Engineer: The target is large ribosomal subunit protein bL17, from bacteria: MRHKVKRKKLNMQRDHRKALLRNLATSIILFENVKTTSAKAKQVRPIVERLITKAKTKDTVTAIRQIERVVFDDKAGKKLIEVLKDRYKDRPGGYTRIIKLGHRAGDAAEMVQIQLV

The starting binder is: HESEEEERERRIEEQMEIEIRWLQEFRQHLRRELERNRDNEEFREDLEEQLEQAEEYLREIREKLAERMRRRAAQ

Predicted structure:
């Protein structure tokens, strides 16, 4: 009983964590400037960097298919192909920047701003 | 007819309008996710934070678009 309940809770947390990171990656693509915790920014940064690399390096059909597996929103995929691919075509990498914002008053979490460069 | 600068400004404004529509649809996605996950307090809190930022960014980009349109109309 206890193991089954704990395992179910951990699986739900993992699934929700994946959805959170997908939504956060979408936000970064669409807003280009997002405030979040340092921990979440470190986890999402490689996801966003890879999405931009896919948009730049793959043919359009392949890029769309692979991007749509990561983001839930086809609008972020459209922005990657139609706007960001061209913006970063001359940049080999490092498409994001993280700026420390200090600690949030409520829970004292370390807050950062993650931006597209 | 228009200078290159005026045409560039109009294209920037058109792209901002497109992105506002993309953001509005993402905001609706976050609202639907929030509704589906009301029973999970931690995930709900994360979704509420993301939705708040979506609302803040929509306000900011709309204000920027409105200011750019006013400047262009004043010229």
């Amino acid at each position: 009983m206890r193991h089954k309940v704990k395992r179910k809770k951990l699986n739900m947390q993992r699934d929700h964590r994946k959805a959170l990171l997908r939504n956060l990656a979408t936000s970064i693509i669409l807003f280009e400037n997002v405030k979040t915790t340092s921990a979440k920014a470190k986890q999402v940064r490689p996801i966003v960097e890879r999405l931009i690399t896919k948009a730049k390096t793959k043919d359009t059909v392949t890029a769309i298919r692979q991007i749509e597996r990561v983001v839930f929103d086809d609008k972020a995929g459209k922005k990657l192909i139609e706007v960001l691919k061209d913006r970063y075509k001359d940049r080999p990498g490092g498409y994001t920047r993280i700026i420390k914002l200090g600690h949030r008053a409520g829970d004292a979490a370390e807050m950062v701003q993650i931006q597209l460069v | 007819h228009e200078s290159e600068e005026e045409e560039r400004e109009r294209r920037i404004e058109e792209q901002m309008e497109i992105e506002i529509r993309w953001l509005q649809e993402f905001r609706q996605h976050l609202r639907r996710e929030l509704e589906r996950n009301r029973d999970n307090e931690e995930f709900r809190e994360d979704l509420e934070e993301q939705l708040e930022q979506a609302e803040e960014y929509l306000r900011e980009i709309r204000e920027k678009l409105a200011e750019r349109m006013r400047r262009r109309a004043a010229q």

Analyst: The structures and binding effects here are model predictions, so experiments might show something different.

Engineer: What happens with binder glutamate 49 to serine?

Analyst: Computed binding goes up, and this mutant becomes the parent. Glu49 forms a salt bridge with target Arg104, whereas serine only grazes target Lys35. Binder Gln50 gains a hydrogen bond to target Ser27, which may help offset the lost bridge.

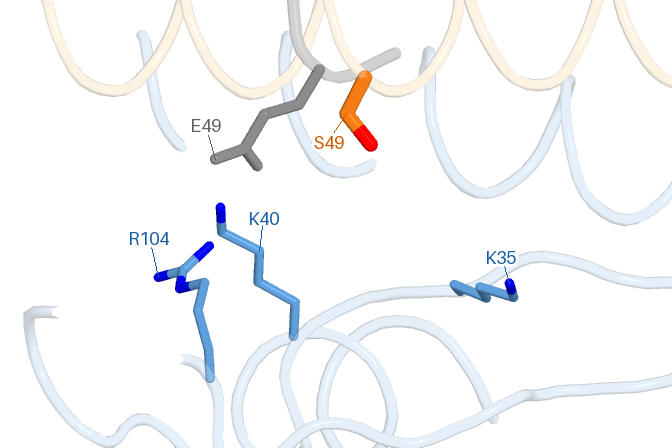
Glutamate 49 to serine near target Lys35, Lys40 and Arg104, with the old side chain gray, the new one orange and target residues blue. These views use one predicted model apiece and draw its polar contacts as dashes; the text goes by what most predictions agree on, which may be fewer bonds.

Engineer: How about phenylalanine 26 to threonine with leucine 30 to alanine?

Analyst: That mutant is predicted to bind far worse. In the parent's first helix, Phe26 rests against target Thr26, Ser27, Leu30 and Phe31, and binder Leu30 meets target Asn23. The mutant cannot be placed reliably, perhaps because too much nonpolar surface is gone.

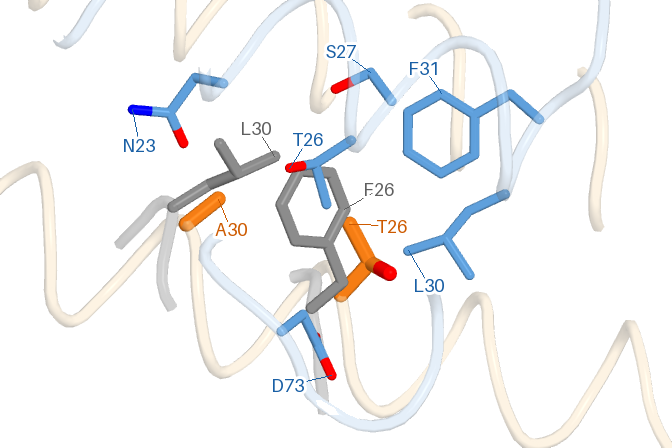
Phenylalanine 26 to threonine and leucine 30 to alanine, with target Asn23, Thr26, Ser27, Leu30 and Phe31.

Engineer: And glutamine 15 to histidine?

Analyst: Computed binding goes down. Glutamine brushes target Val83, while histidine makes no lasting contact. So small a difference hardly explains the drop.

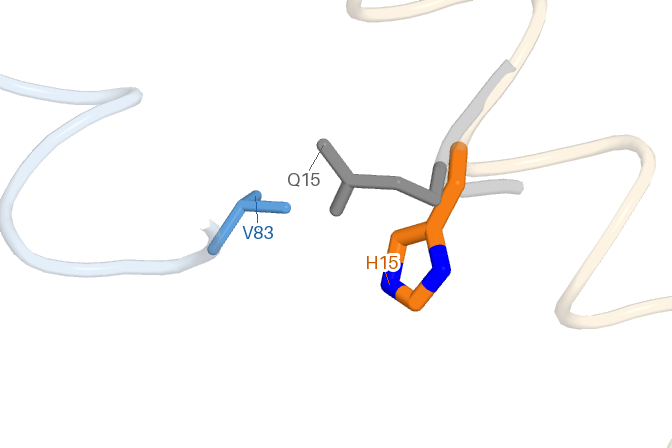
Glutamine 15 to histidine beside target Val83.

Engineer: What about phenylalanine 26 to tyrosine plus glutamine 50 to valine?

Analyst: Predicted binding is about level, so the parent stays. Tyrosine keeps the ring contacts and adds hydrogen bonds to target Ser27 and the Asn23 backbone. Valine loses glutamine's bond to Ser27 and scarcely reaches the target, so gains and losses may cancel.

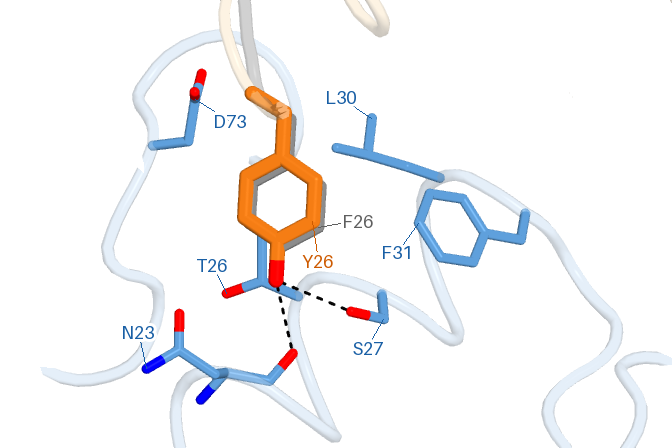
Phenylalanine 26 to tyrosine among target Asn23, Thr26, Ser27, Leu30 and Phe31.

Engineer: Suppose we combine phenylalanine 26 to lysine and alanine 54 to leucine?

Analyst: Computed binding goes down sharply. Lysine holds target Thr26 and Leu30 but loses Ser27 and Phe31, while leucine, like alanine, touches target Phe31. A flexible, charged chain probably replaces the ring poorly, though the extra bulk at 54 could also hurt.

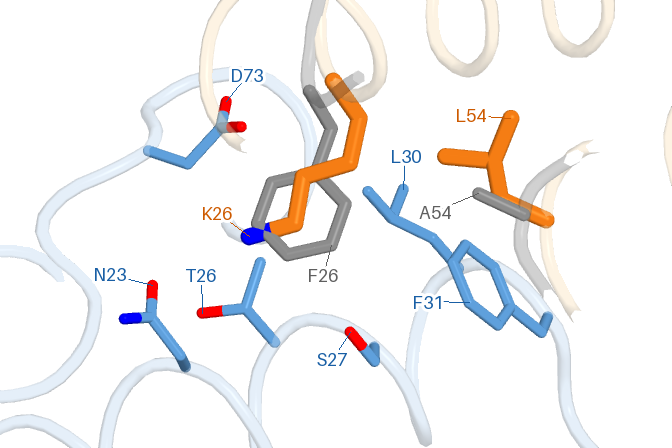
Phenylalanine 26 to lysine and alanine 54 to leucine, with target Thr26, Ser27, Leu30 and Phe31.

Engineer: What do leucine 30 to proline and glutamine 50 to lysine do?

Analyst: Together they are predicted to bind much worse, with no dependable placement on the target. Both original residues contact target Asn23. Proline may disrupt the first helix, and lysine brings charge to an uncharged patch, but their effects cannot be separated.

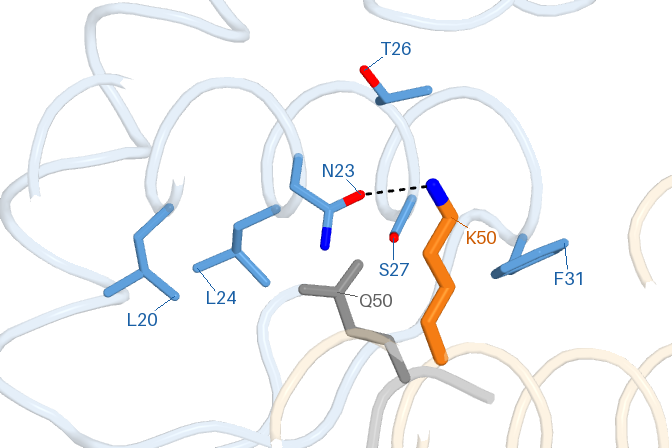
Glutamine 50 to lysine near target Leu20, Asn23, Leu24 and Ser27.

Engineer: Next, asparagine 37 to phenylalanine with alanine 54 to glycine?

Analyst: This mutant is predicted to bind better and becomes the parent. In the binder's loop, Asn37 only skims target His16, while phenylalanine lies against both His16 and Ala19. Glycine nearly gives up the contact with target Phe31, and binder Glu33 gains a hydrogen bond to target Asn23. Either mutation could be responsible.

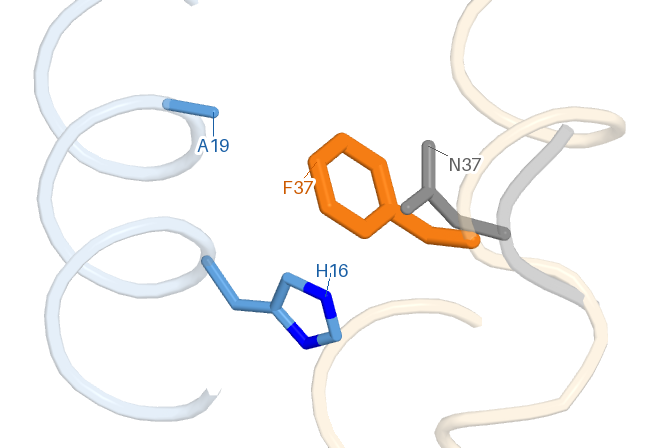
Asparagine 37 to phenylalanine beside target His16 and Ala19.

Engineer: Then leucine 23 to alanine, glutamate 33 to glutamine, and phenylalanine 37 back to asparagine?

Analyst: Computed binding goes up, and all three carry forward. Alanine keeps target Phe31 but loses target Leu30, glutamine preserves the bond to target Asn23, and the restored asparagine hydrogen-bonds to target His16. Binder Phe26 also reaches Asn23, and binder Tyr57 bonds to the target's Leu30 backbone. The helices may settle more favorably, and a ring at 37 appears dispensable.

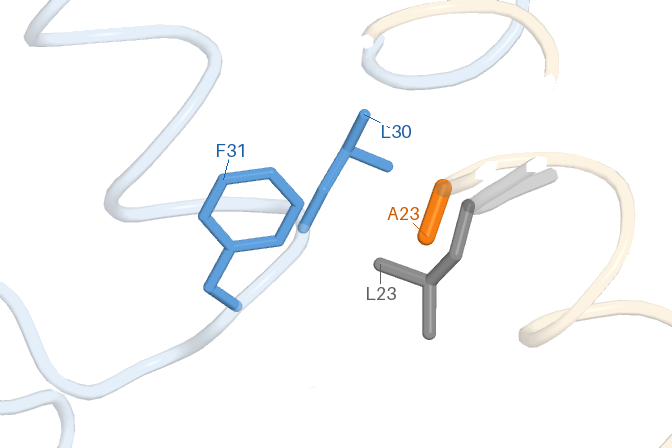
Leucine 23 to alanine beside target Leu30 and Phe31.

Engineer: How do phenylalanine 43 to glutamate and tyrosine 57 to leucine fare?

Analyst: The prediction is far worse binding. On the second helix, Phe43 covers target His16, Ala19 and Leu20, but glutamate retains only His16. Leucine still meets target Phe31, yet lacks tyrosine's hydroxyl and loses the backbone bond. Both losses plausibly matter, despite new contacts elsewhere.

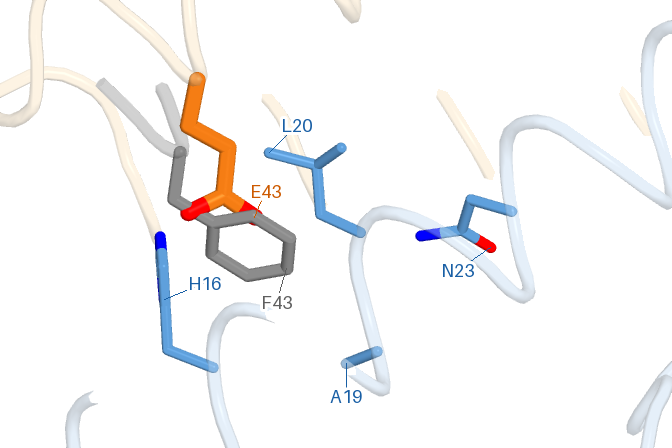
Phenylalanine 43 to glutamate with target His16, Ala19 and Leu20.

Engineer: What about asparagine 40 to alanine with glutamine 50 to leucine?

Analyst: Computed binding goes up, making this the new parent. Alanine surrenders the loop's Asn40 hydrogen bond to target His16. Leucine trades a bond to target Ser27 for contact with target Leu24, while still touching Asn23. That nonpolar pairing is a plausible benefit, though neither mutation appears alone.

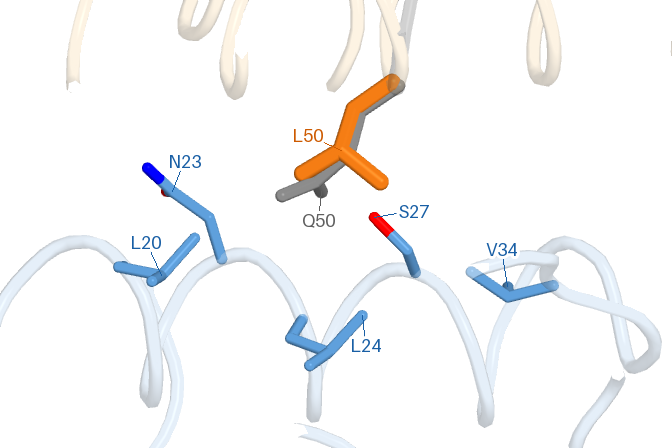
Glutamine 50 to leucine among target Leu20, Asn23, Leu24 and Ser27.

Engineer: Does alanine 40 to tyrosine change anything?

Analyst: Predicted binding holds steady, so alanine stays. It hardly reaches target His16, and tyrosine leans on both His16 and Met12, but the added surface brings no evident benefit.

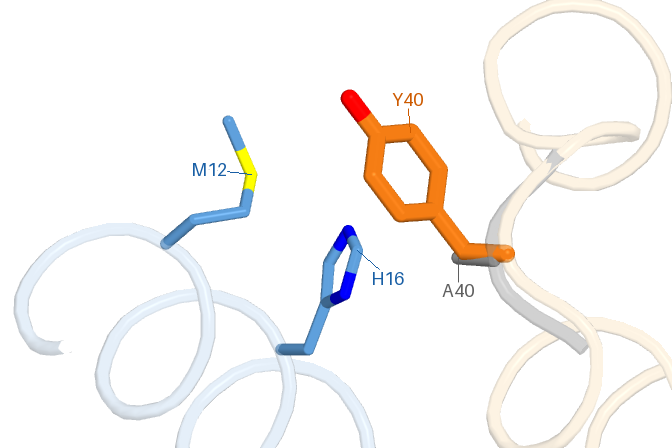
Alanine 40 to tyrosine beside target Met12 and His16.

Engineer: And alanine 40 to serine?

Analyst: Computed binding is essentially unchanged. Serine hydrogen-bonds to target His16, while binder Leu50 loses target Leu24. Position 40 seems to accept quite different side chains.

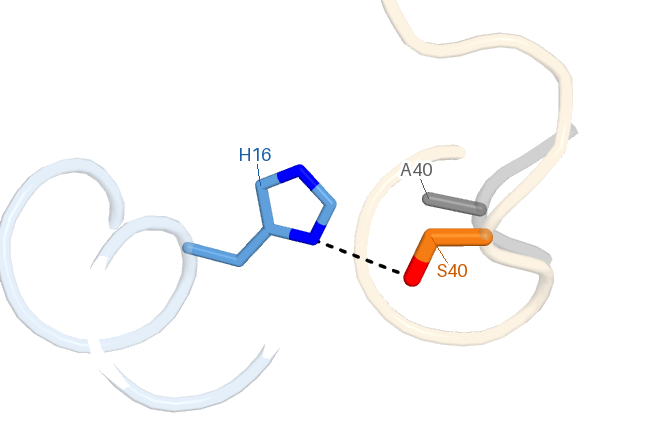
Alanine 40 to serine beside target His16.

Engineer: What does arginine 32 to glutamine do?

Analyst: It leaves predicted binding about the same. Neither side chain keeps a contact with the target, which probably explains why removing the charge matters little.

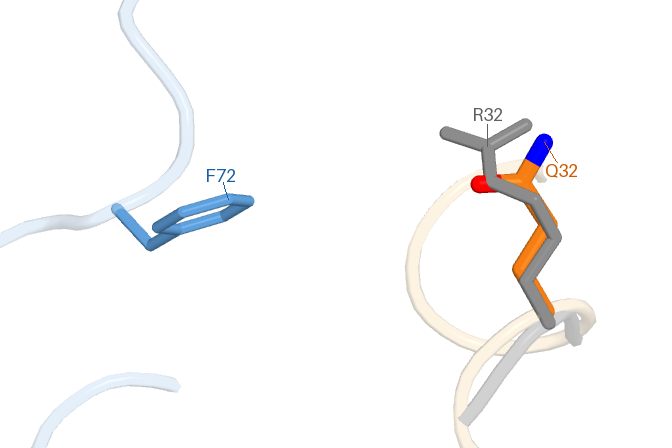
Arginine 32 to glutamine, shown with target Phe72.

Engineer: How about glutamate 25 to aspartate, phenylalanine 26 to tyrosine and glutamate 42 to arginine?

Analyst: There is no clear change in computed binding, and none is kept. Aspartate preserves the salt bridge to target Lys75. Tyrosine fills the ring's site and adds hydrogen bonds to target Asn23, while arginine loses a marginal contact with target Lys40. Binder Leu50 also slips off target Leu24, possibly offsetting any gain.

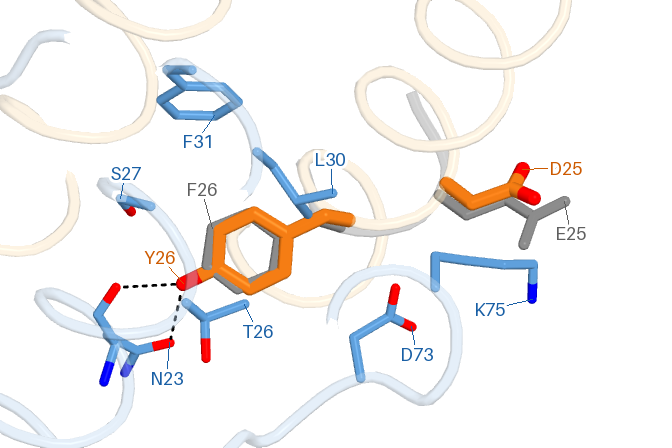
Phenylalanine 26 to tyrosine and glutamate 25 to aspartate, with target Asn23, Ser27, Phe31, Asp73 and Lys75.

Engineer: And glutamate 25 to arginine with leucine 50 to isoleucine?

Analyst: This mutant is predicted to bind about as well as the parent. Arginine still touches target Lys75 without the salt bridge, suggesting that bridge is optional. Isoleucine matches leucine's contacts with target Asn23 and Leu24.

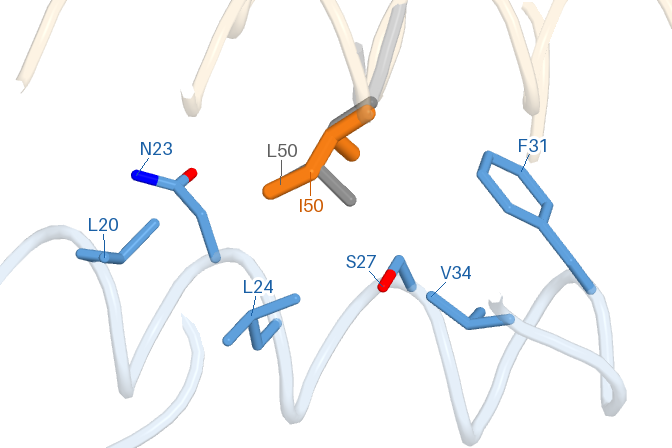
Leucine 50 to isoleucine among target Leu20, Asn23, Leu24 and Ser27.

Engineer: What about phenylalanine 26 to histidine, histidine 29 to aspartate and aspartate 39 to glycine?

Analyst: Computed binding stays roughly level, so the parent remains. The new histidine keeps most of the ring contacts and hydrogen-bonds to target Ser27. Asp29 gives up target Phe72 and takes over the Lys75 salt bridge from binder Glu25, but sits near the like charge of target Asp73. Neither residue at 39 engages the target.

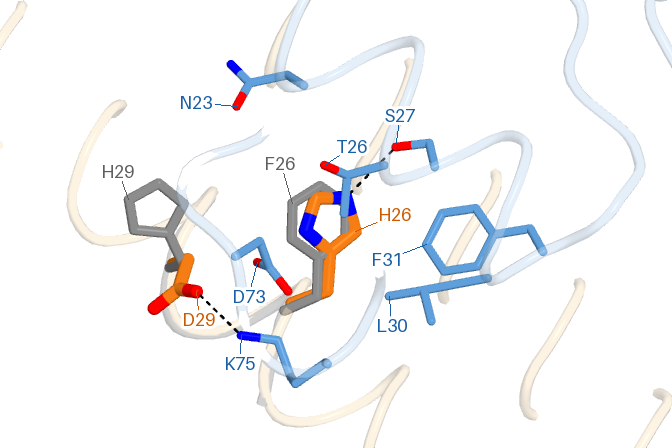
Phenylalanine 26 to histidine and histidine 29 to aspartate, with target Ser27, Phe31, Asp73 and Lys75.

Engineer: And glutamate 25 to tryptophan with leucine 30 to glutamate?

Analyst: It is predicted to bind worse. Tryptophan lies against target Asp73 and Lys75 with no salt bridge, and glutamate makes only faint contact with target Asn23, where leucine sat snugly. Since an earlier mutant tolerates losing that bridge, position 30 is the likelier cause, though this remains an inference.

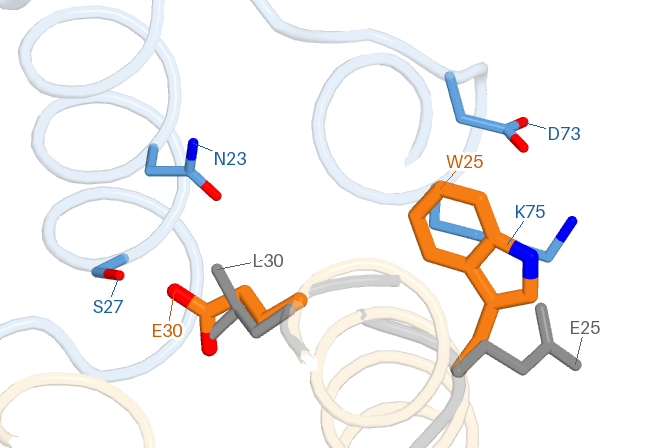
Glutamate 25 to tryptophan and leucine 30 to glutamate, with target Asn23, Ser27, Asp73 and Lys75.

Engineer: Which design comes out best?

Analyst: The parent formed by asparagine 40 to alanine and glutamine 50 to leucine, which also carries Ala23, Gln33, Ser49 and Gly54. It is predicted to bind far better than the start, with a confidently modelled interface.

Its sequence is: HESEEEERERRIEEQMEIEIRWAQEFRQHLRRQLERNRDAEEFREDLESLLEQGEEYLREIREKLAERMRRRAAQ

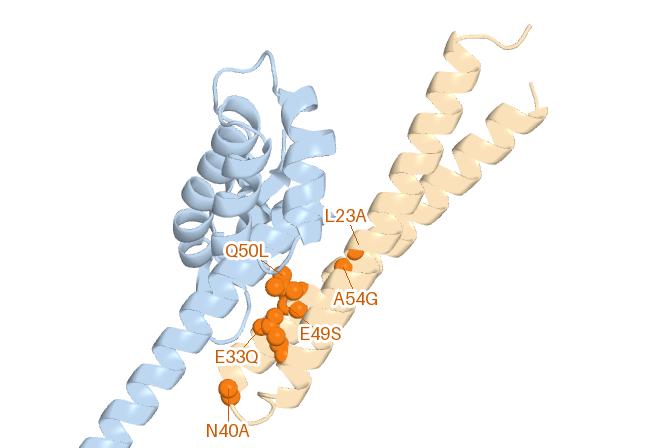
The final complex, with the target pale blue, the binder pale orange and side chains that differ from the start as orange spheres.

Engineer: So what does this target want from a binder?

Analyst: The predictions favor a ring at binder position 26, against target Asn23, Thr26, Ser27, Leu30 and Phe31. Phenylalanine, tyrosine and histidine all fit. They also favor binder Leu30 against target Asn23, Phe43 over target His16 and Ala19, leucine or isoleucine at 50 beside target Leu24, and Tyr57 on target Phe31 with its backbone hydrogen bond. Small residues suit 23, 49 and 54, and glutamine suits 15 and 33.

Binder Trp22 and Glu19 engage target Lys79, and Asp46 pairs with target Lys40, but these are never varied. Positions 32 and 40 look tolerant, and extra contacts alone do not ensure better predicted binding. The predictions argue against histidine at 15, losing the rings at 26, 43 or 57, and replacing binder Leu30, though the evidence beyond position 15 comes from combined mutations.